Mutations in a minibinder modelled against a DUF3575 domain-containing protein

The target was a DUF3575 domain-containing protein from Archangium gephyra, possibly a single domain of it.

Target sequence: MMTFLAEAAVSLSLTVLPLVTHSPQPAPQATLNVLTVNPADLLSGIASIEYERVVAPWLGLSGGVAVWSFRGILLPGGEPSFVGLAPELGARFHLMSNAPGGFWLGPTVMVGALFAREGGELARNWSWGVALAAGYTFILDEHLVFQIGGSSGVIDHGEGIVWSPRLRLALGVTF

Starting binder sequence: LKKRISRLATRAQELNTERVFAYLDILIEAAEDGGDSAEEIIQKLLAVNREVYKKMEEVEKEA

Modelled complex:
Amino acid sequence: MMTFLAEAAVSLSLTVLPLVTHSPQPAPQATLNVLTVNPADLLSGIASIEYERVVAPWLGLSGGVAVWSFRGILLPGGEPSFVGLAPELGARFHLMSNAPGGFWLGPTVMVGALFAREGGELARNWSWGVALAAGYTFILDEHLVFQIGGSSGVIDHGEGIVWSPRLRLALGVTF
Amino acid sequence: LKKRISRLATRAQELNTERVFAYLDILIEAAEDGGDSAEEIIQKLLAVNREVYKKMEEVEKEA
């Protein structure tokens, strides 16, 4: 009696256990592209979007564009005195060799155009900047990206070089 | 007009540098204290932003 019940229980356990404990290894996902927005830029009056392409486990190339106004885009206080448009390029050295994730640092460059209209007259000026950026990329559920970090560098809007620190709290997707 | 735009953008960048450090001070203090809620931190950040915009308005009038 006891022997047959024990055999049945073991047989059921062996039959069910592989179904419960078997977990097919998820296929590796090669995520080479990251698309982000940076809410910390929005708090500083900058609307930006950024794309990174992984070209090696230790190297990503980034490109983005920022739209900027004197008084900020999110907190309107009247018509802005100017609007800026600034493409940016950068390289990210991923120190954990697990791009696009993990800790990274690298240079960025930007060239900007500042536009203003007063009294029906349109004017355009140039600006440029260079910085060293660093951050950490968290990848969640193989799709969601969260980044923290910042940069420090210089920018010249036409009246000389000034210090340009920046915070990064970015959200996005990898694919 | 071009020179005014350059002056305003440069001054705005200088004020933005002050804003970044004020944000950092708030975030560091919140991490050390550990007592602030997310809403309290956001309100402090927005208050900094309001003060910066007041200064930007003054700069714009000077130009």
């Amino acid at each position: 009696m006891m022997t047959f019940l024990a055999e049945a229980a073991v047989s059921l356990s062996l039959t069910v256990l592989p179904l419960v404990t078997h977990s097919p290894q998820p296929a590796p996902q090669a995520t080479l592209n990251v698309l982000t927005v940076n809410p910390a830029d929005l708090l500083s009056g900058i609307a930006s979007i950024e794309y990174e392409r992984v070209v090696a486990p230790w190297l990503g190339l980034s490109g983005g564009v920022a739209v900027w106004s004197f008084r900020g885009i999110l907190l309107p206080g009247g018509e802005p005195s100017f609007v800026g448009l600034a493409p940016e390029l950068g390289a990210r050295f991923h120190l954990m060799s697990n791009a696009p994730g993990g800790f990274w640092l690298g240079p960025t460059v930007m060239v900007g155009a500042l536009f203003a209209r007063e009294g029906g007259e349109l004017a355009r000026n140039w600006s440029w900047g260079v910085a060293l950026a660093a951050g950490y990329t968290f990848i969640l559920d193989e799709h969601l990206v969260f980044q923290i970090g910042g940069s420090s560098g210089v920018i010249d809007h036409g009246e000389g070089i000034v210090w340009s620190p920046r915070l990064r709290l970015a959200l996005g997707v990898t694919f | 007009l071009k020179k005014r735009i350059s002056r305003l953008a440069t001054r705005a960048q200088e004020l933005n540098t002050e804003r970044v450090f004020a944000y950092l001070d708030i975030l560091i203090e919140a991490a050390e204290d550990g007592g602030d809620s997310a809403e309290e931190i956001i309100q402090k950040l927005l208050a900094v932003n309001r003060e910066v915009y007041k200064k930007m308005e003054e700069v714009e009038k000077e130009a």

All structures and binding outcomes were predicted by a computer model that scores the interface, and none was measured.

Mutant 1. The binder received arginine in place of Lys2, a first-helix residue that lay against target Asn125 and hydrogen-bonded to it through the backbone. Predicted binding was essentially unchanged, and the starting design was kept. The arginine bonded to the backbone of target Arg124 instead, apparently an even trade.

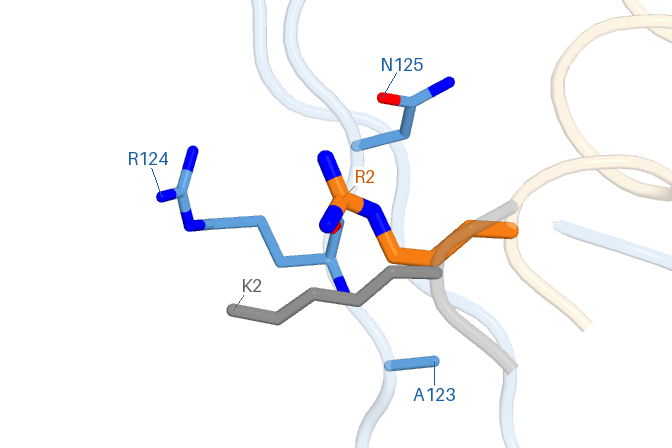
Arginine in place of Lys2 beside target Arg124 and Asn125, with the old side chain gray, the new one orange and target residues blue. Throughout, dashed lines are the polar contacts of just the one model drawn; only those that persist from model to model count as bonds in the text.

Mutant 2. Serine was put in place of Leu1, which rested on target Glu118 and Ala123 at the binder's tip. This mutant was superior by the score and became the best design so far. Ser1 made a backbone hydrogen bond to Glu118, and binder Ala9 reached target Leu114. A small polar residue may suit this acidic neighbor better than leucine.

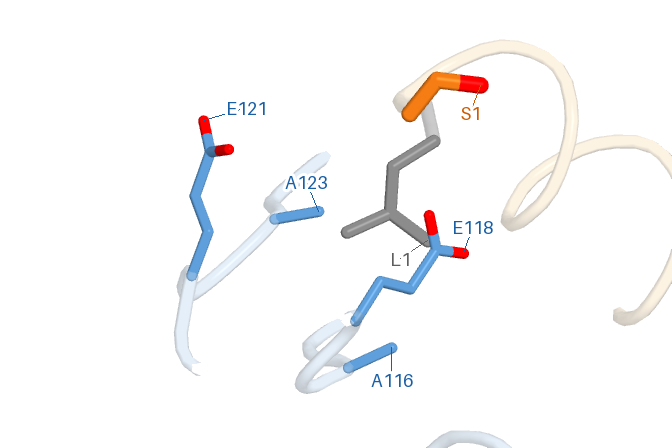
Serine in place of Leu1, near target Glu118 and Ala123.

Mutant 3. The mutations were glutamine in place of Lys2, methionine in place of Arg4, phenylalanine in place of Leu8 and isoleucine in place of Thr10. On the target, Lys2 had grazed Arg124 and Asn125, Arg4 had formed a salt bridge with Glu118, Leu8 had touched Phe82, and Thr10 had touched Glu159. The model rated the mutant less likely to bind, and it was dropped. Gln2 and Ile10 added contacts, but Met4 made no steady ones, so the lost salt bridge may have contributed.

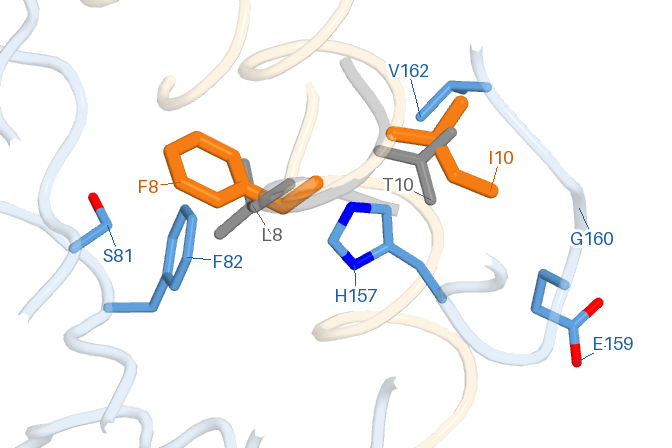
Isoleucine in place of Thr10 and phenylalanine in place of Leu8, near target Phe82 and Glu159.

Mutant 4. The first helix took glutamine in place of Ala12, histidine in place of Gln13, alanine in place of Asn16 and leucine in place of Phe21. The first three had all touched target Phe70, with hydrogen bonds from Gln13 to target His157 and Ser164 and from Asn16 to target Ser44. Phe21 had covered target Trp163 and Pro165. The mutant was predicted to bind better, and all four mutations were carried forward. His13 preserved the glutamine's contacts, while Gln12 added a hydrogen bond to target Ser81. That bond may have helped, although no mutation was isolated.

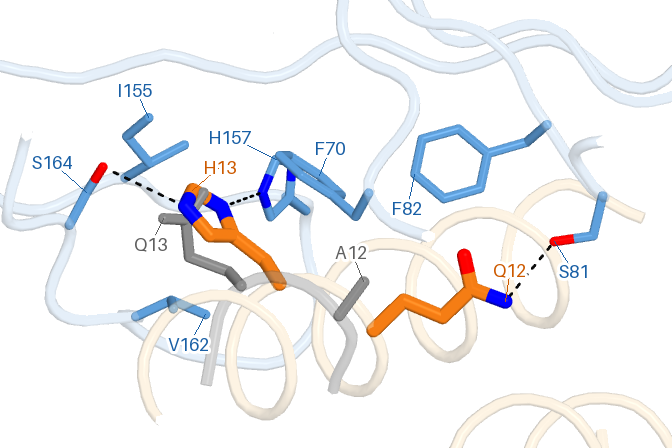
Histidine in place of Gln13 and glutamine in place of Ala12, with target Phe70, Ser81, His157 and Ser164.

Mutant 5. This mutant had glutamate in place of Lys2, asparagine in place of Ser6, glycine in place of Ala9 and isoleucine in place of Asn49. Lys2 had bonded to target Asn125, and Ser6 to both Asn125 and the target's His157 backbone. Ala9 had sat against target Phe82, Leu114 and His157, while second-helix Asn49 made little contact. It was far inferior by the score and was discarded. The Lys2 bond and the Ser6 bond to His157 disappeared, and Gly9 hardly reached the target. Glycine probably left a gap and may have loosened the helix.

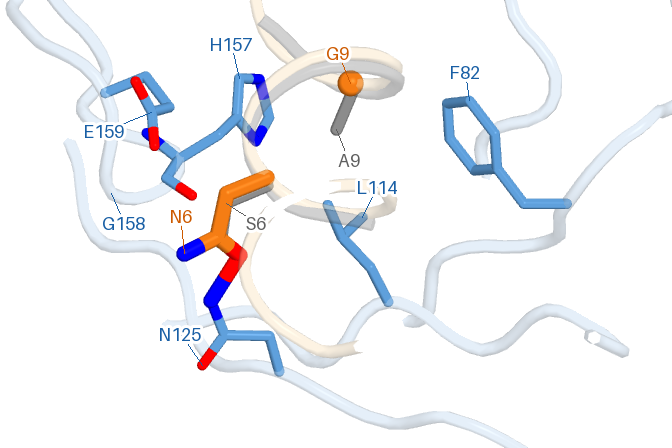
Asparagine in place of Ser6 and glycine in place of Ala9, with target Phe82, Leu114, Asn125 and His157.

Mutant 6. Methionine went in place of Thr10, valine in place of Gln12, leucine in place of Thr17 and glutamate in place of Met56. Their target partners had included Glu159 and Val162 for Thr10, Ser81 for Gln12, the Trp163 backbone for Thr17, and Phe70 and Arg71 for Met56. Predicted binding was worse, so none was kept. Glu56 formed a salt bridge with Arg71 but left Phe70. Lost hydrogen bonds at binder positions 12, 13 and 17 may have outweighed the new charge pair.

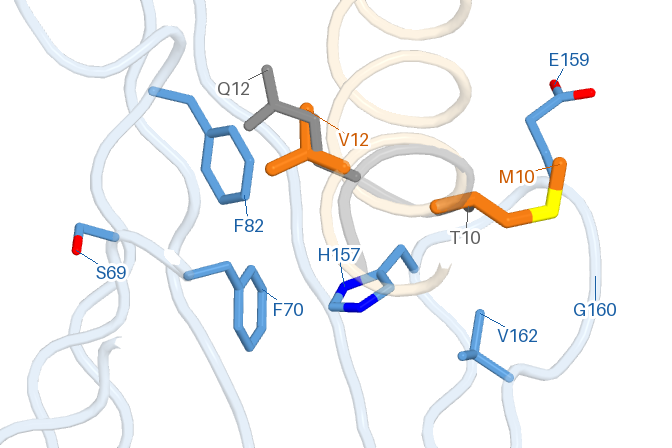
Methionine in place of Thr10 and valine in place of Gln12, with target Phe70, Phe82, Glu159 and Val162.

Mutant 7. The binder carried aspartate in place of Ser6, tyrosine in place of Leu8, serine in place of Arg19 and methionine in place of Leu21. On the target, Ser6 had bonded to Asn125 and His157, Leu8 had skimmed Phe82, Arg19 had bonded to the backbone of Phe70 and Arg71, and Leu21 had touched Trp163. By the model, this mutant was much less likely to bind, and it was set aside. The binder shifted, Ser19 made little contact, and Asp6 lost the His157 bond. Asp6 also lay near target Glu159, where repulsion was plausible.

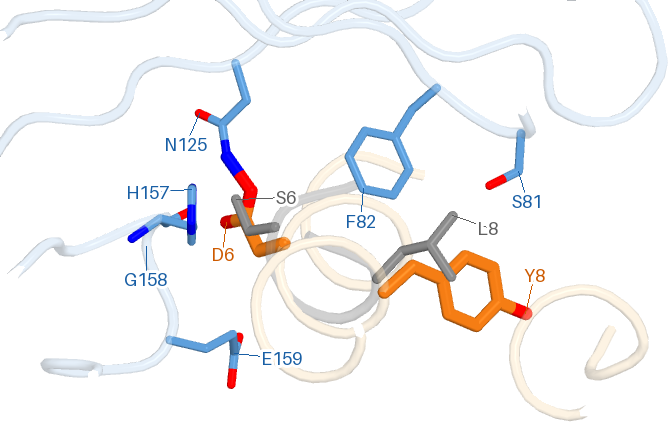
Aspartate in place of Ser6 and tyrosine in place of Leu8, with target Phe82, Asn125, His157 and Glu159.

Mutant 8. Methionine was tested in place of Val20, which touched Ser44 in a target helix. The score hardly moved, and the mutation was not adopted. Met20 reached the nonpolar target residues Leu43 and Pro165, a gain perhaps offset by the loss of binder Thr17's bond to target Trp163.

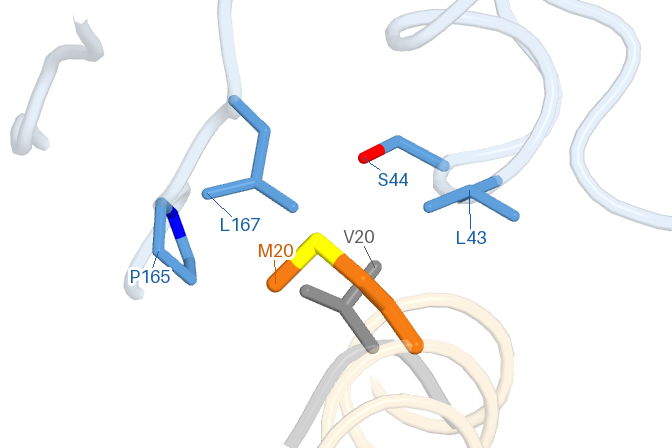
Methionine in place of Val20, with target Leu43, Ser44 and Pro165.

Mutant 9. Proline was put in place of Ala9, which faced target Phe82, Leu114 and His157. The mutant was about as likely to bind, by the model, and was not kept. Pro9 held those contacts, while the binder shifted and formed different backbone bonds near its tip. This rearrangement may have accommodated a compact residue that usually disrupts helices.

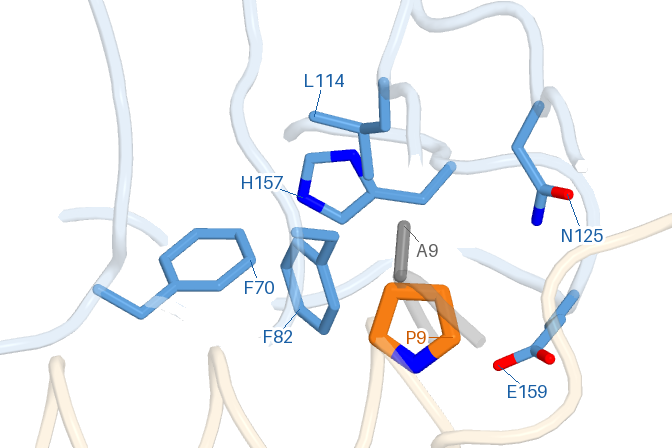
Proline in place of Ala9, with target Phe82, Leu114 and His157.

Mutant 10. The mutations were glutamine in place of each of Lys3, Leu24 and Met56, and aspartate in place of Ala9. On the target, Lys3 had touched Glu159, Leu24 Leu167, Met56 Phe70 and Arg71, and Ala9 the Phe82 and Leu114 patch. The mutant was predicted to bind far worse and was dropped. Asp9 bonded to target Asn125 and His157 but left Phe82, and binder Ser1 and Lys2 lost their backbone bonds. Placing a charge against this largely nonpolar patch was probably costly.

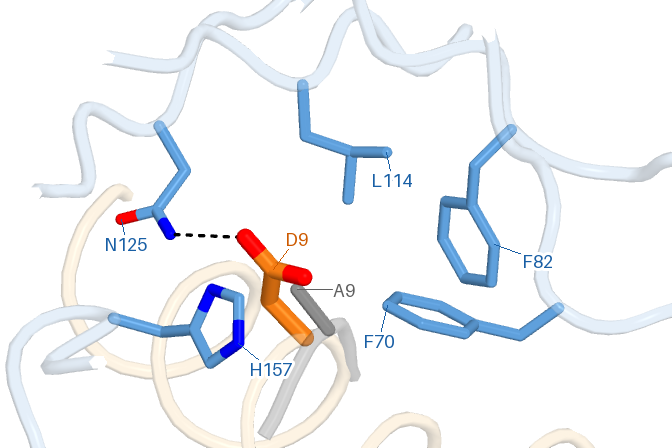
Aspartate in place of Ala9, with target Phe82, Leu114, Asn125 and His157.

Mutant 11. This mutant had lysine in place of Arg4, glutamine in place of Leu8, isoleucine in place of Glu14 and glutamate in place of Leu24. Arg4 had paired with target Glu118, and the others had touched target Phe82 (lightly), Val162 and Leu167, respectively. It proved inferior by the score and was not retained. Lys4 did not maintain the salt bridge despite its charge, and Glu24 set an acid against Leu167. Either could have contributed.

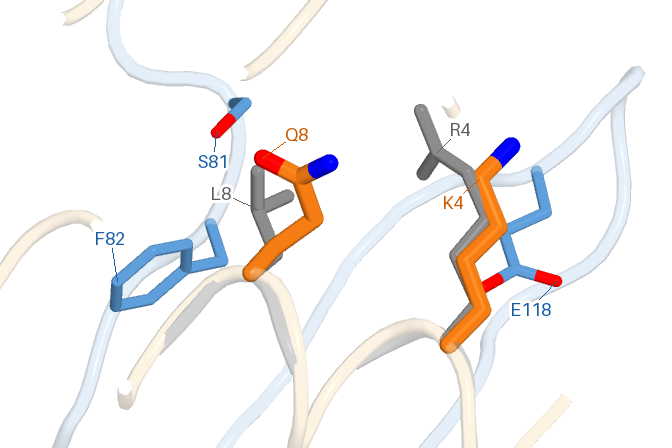
Glutamine in place of Leu8 and lysine in place of Arg4, with target Phe82 and Glu118.

Mutant 12. Glutamine went in place of Lys3, glutamate in place of Arg4, isoleucine in place of Arg19 and aspartate in place of Glu60. The old residues had engaged, in order, the target's Glu159, its Glu118, its Phe70 and Arg71 backbone, and its Arg71 and Ser81. Binding was predicted to be much worse, and the mutant was discarded. Asp60 preserved the glutamate's interactions, but Gln3 and Ile19 made little contact. Glu4 faced Glu118, probably turning attraction into repulsion.

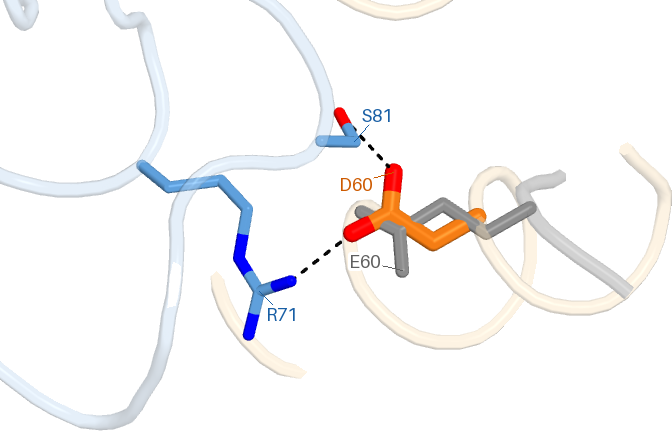
Aspartate in place of Glu60, with target Arg71 and Ser81.

Mutant 13. The binder took tyrosine in place of Gln12, glutamine in place of His13, glutamate in place of Ala16 and tryptophan in place of Tyr23. On the target, Gln12 had bonded to Ser81 and His13 to His157 and Ser164, while Ala16 touched Phe70 and Tyr23 touched Leu43. The mutant scored about level with the best design so far, which stood. Gln13 kept both bonds, Glu16 formed a salt bridge with target Arg166, and Trp23 reached target Leu167. These gains may have balanced the lost Ser81 bond and losses near the binder's tip.

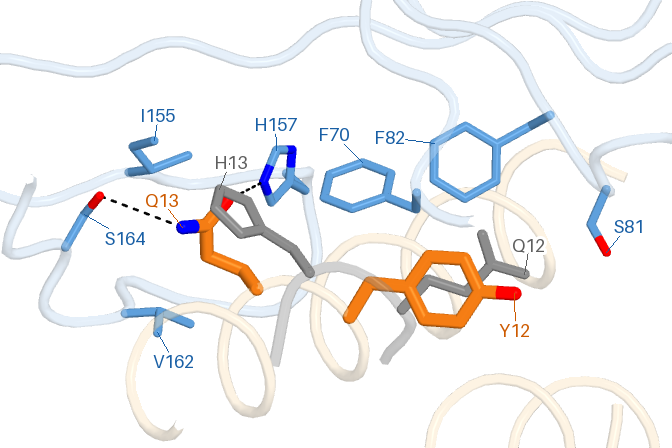
Glutamine in place of His13 and tyrosine in place of Gln12, with target Phe70, Phe82, His157 and Ser164.

Mutant 14. Methionine was put in place of Arg19, which bonded to the backbone of the target loop at Phe70 and Arg71. Predicted binding stayed about the same, and arginine was retained. Met19 lay on target Ser44, and binder Val20 gained target Pro165 and Leu167. The arginine's bonds therefore seemed replaceable by packing.

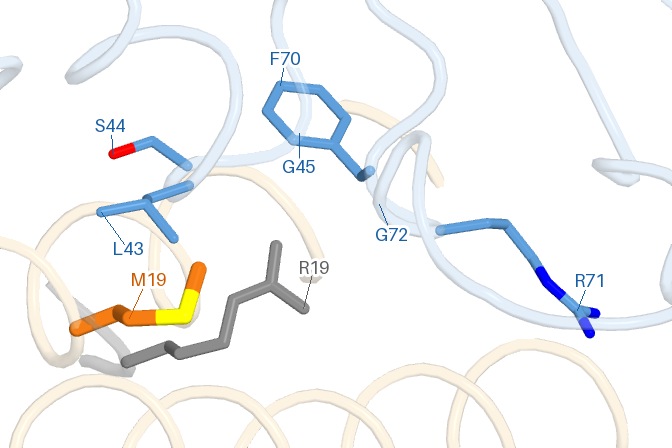
Methionine in place of Arg19, with target Ser44, Phe70 and Arg71.

Mutant 15. The second helix received isoleucine in place of Glu57, which only brushed target Arg71. The mutant was neither superior nor inferior by the score and was not kept. Ile57 packed against Arg71, but binder Tyr53 lost its bond to that residue's backbone, possibly cancelling any gain.

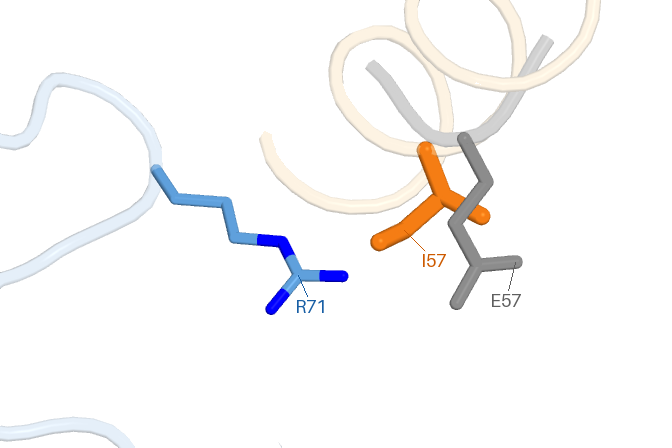
Isoleucine in place of Glu57, beside target Arg71.

Mutant 16. Phenylalanine was tested in place of Glu57, at the same marginal contact with target Arg71. The model saw little difference in likely binding, so glutamate stayed. The ring rested on Arg71, and binder Tyr53 moved its bond to the backbone of target Gly77. Position 57 appeared peripheral.

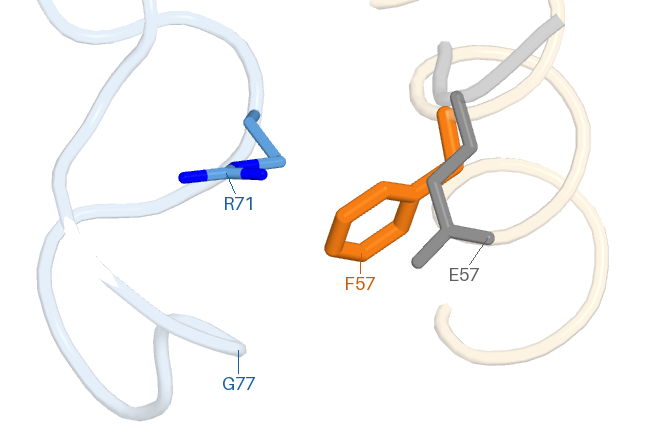
Phenylalanine in place of Glu57, with target Arg71 and Gly77.

Mutant 17. The mutations were tyrosine in place of Ala9, arginine in place of His13, valine in place of Thr17 and phenylalanine in place of Leu46. Ala9 and His13 had sat on either side of target His157, Thr17 had bonded to the target's Trp163 backbone, and Leu46 had lacked a steady partner. The mutant was far less likely to bind, by the model, and was dropped. It could not be placed reliably on the target, so contacts offered no explanation. Crowding at positions 9 and 13 was one possibility.

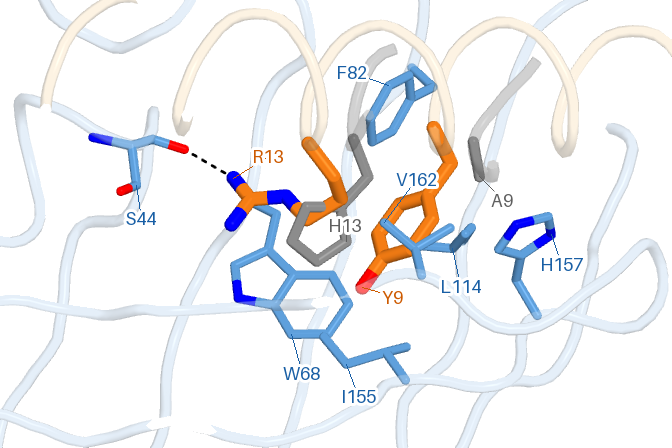
Arginine in place of His13 and tyrosine in place of Ala9, with target Phe82, Leu114, Ile155 and His157.

Mutant 18. This mutant had leucine in place of Ile5, methionine in place of Val20, glutamine in place of Leu46 and glutamate in place of Asn49. Ile5 had lain on the target strand from Leu114 to Ala116, and Val20 on target Ser44, while Leu46 and Asn49 made little or no contact. It was predicted to bind better and became the best design so far. Leu5 extended to target Phe82 and Ala123 through Asn125, and Met20 covered target Leu43, Pro165 and Leu167. Gln46 touched target Leu74 and Leu75, and Glu49 bonded to that loop's backbone from Ile73 to Leu75. Since Met20 alone had been neutral, the gain probably involved Leu5 or the newly engaged loop.

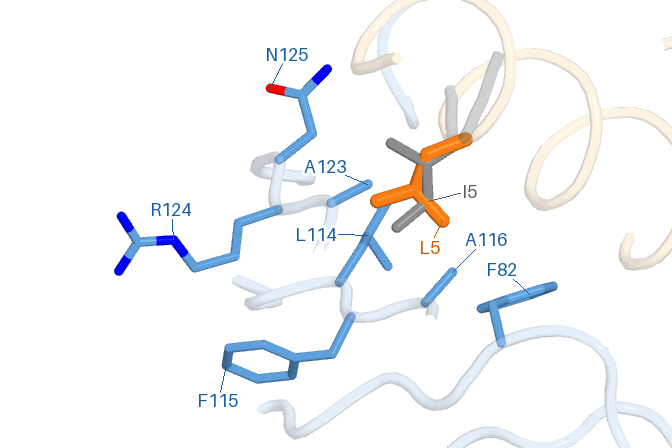
Leucine in place of Ile5, with target Phe82, Leu114, Phe115 and Asn125.

Mutant 19. Histidine went in place of Leu5, leucine in place of Ala9, asparagine in place of Arg19 and lysine in place of Arg50. On the target, Leu5 and Ala9 had shared Phe82 and Leu114, Arg19 had bonded to Phe70 and Arg71, and Arg50 had touched Leu75. The mutant was far inferior by the score and was not kept. His5 left the nonpolar patch for target Glu118, and Asn19 and Lys50 made little contact. Leu9 touched more residues, but its bulk may have displaced binder Lys2, which lost target Asn125.

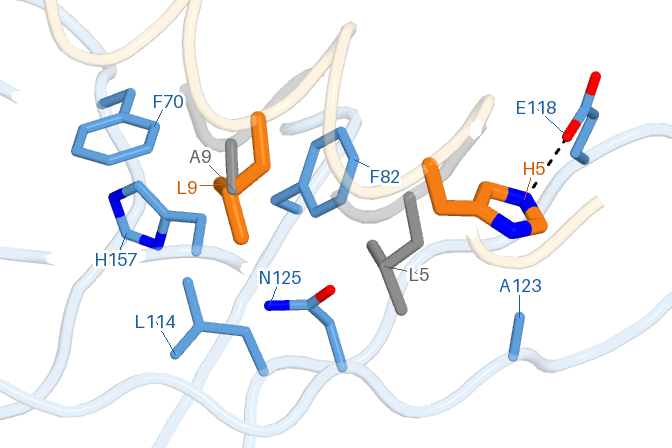
Histidine in place of Leu5 and leucine in place of Ala9, with target Phe82, Leu114 and Glu118.

The best design overall was mutant 18, which also carried the mutations of mutants 2 and 4. It was predicted to bind far better than the starting design, with a confidently modelled interface.

Final binder sequence: SKKRLSRLATRQHELATERMLAYLDILIEAAEDGGDSAEEIIQKLQAVEREVYKKMEEVEKEA

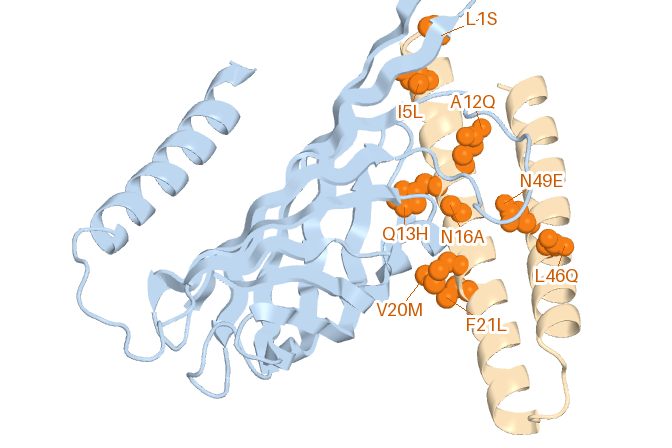
The final complex, with the target pale blue, the binder pale orange and side chains that differ from the start as orange spheres.

The predictions favored a first helix with an aliphatic residue at binder position 5 and a compact one at 9, both against target Phe82 and Leu114. Around them, they favored serine at 1, arginine at 4 for target Glu118, serine at 6 for target Asn125 and His157, and histidine or glutamine at 13 for target His157 and Ser164. Further along, nonpolar residues at 20, 21 and 24 and an aromatic one at 23 covered target Leu43, Trp163, Pro165 and Leu167, and position 19 accepted a long side chain, arginine or methionine. On the second helix, the favored design used Gln46 and Glu49 to engage the target loop around Leu74, Met56 to cover target Phe70, and an acid at 60 to pair with target Arg71.

The predictions disfavored designs with acids at binder positions 4 or 6, near target Glu118 and Glu159, with glycine, charge or bulk at 9, with shorter side chains at 19, or with polar residues at 24. These warnings came from combined mutations, so each remains an inference.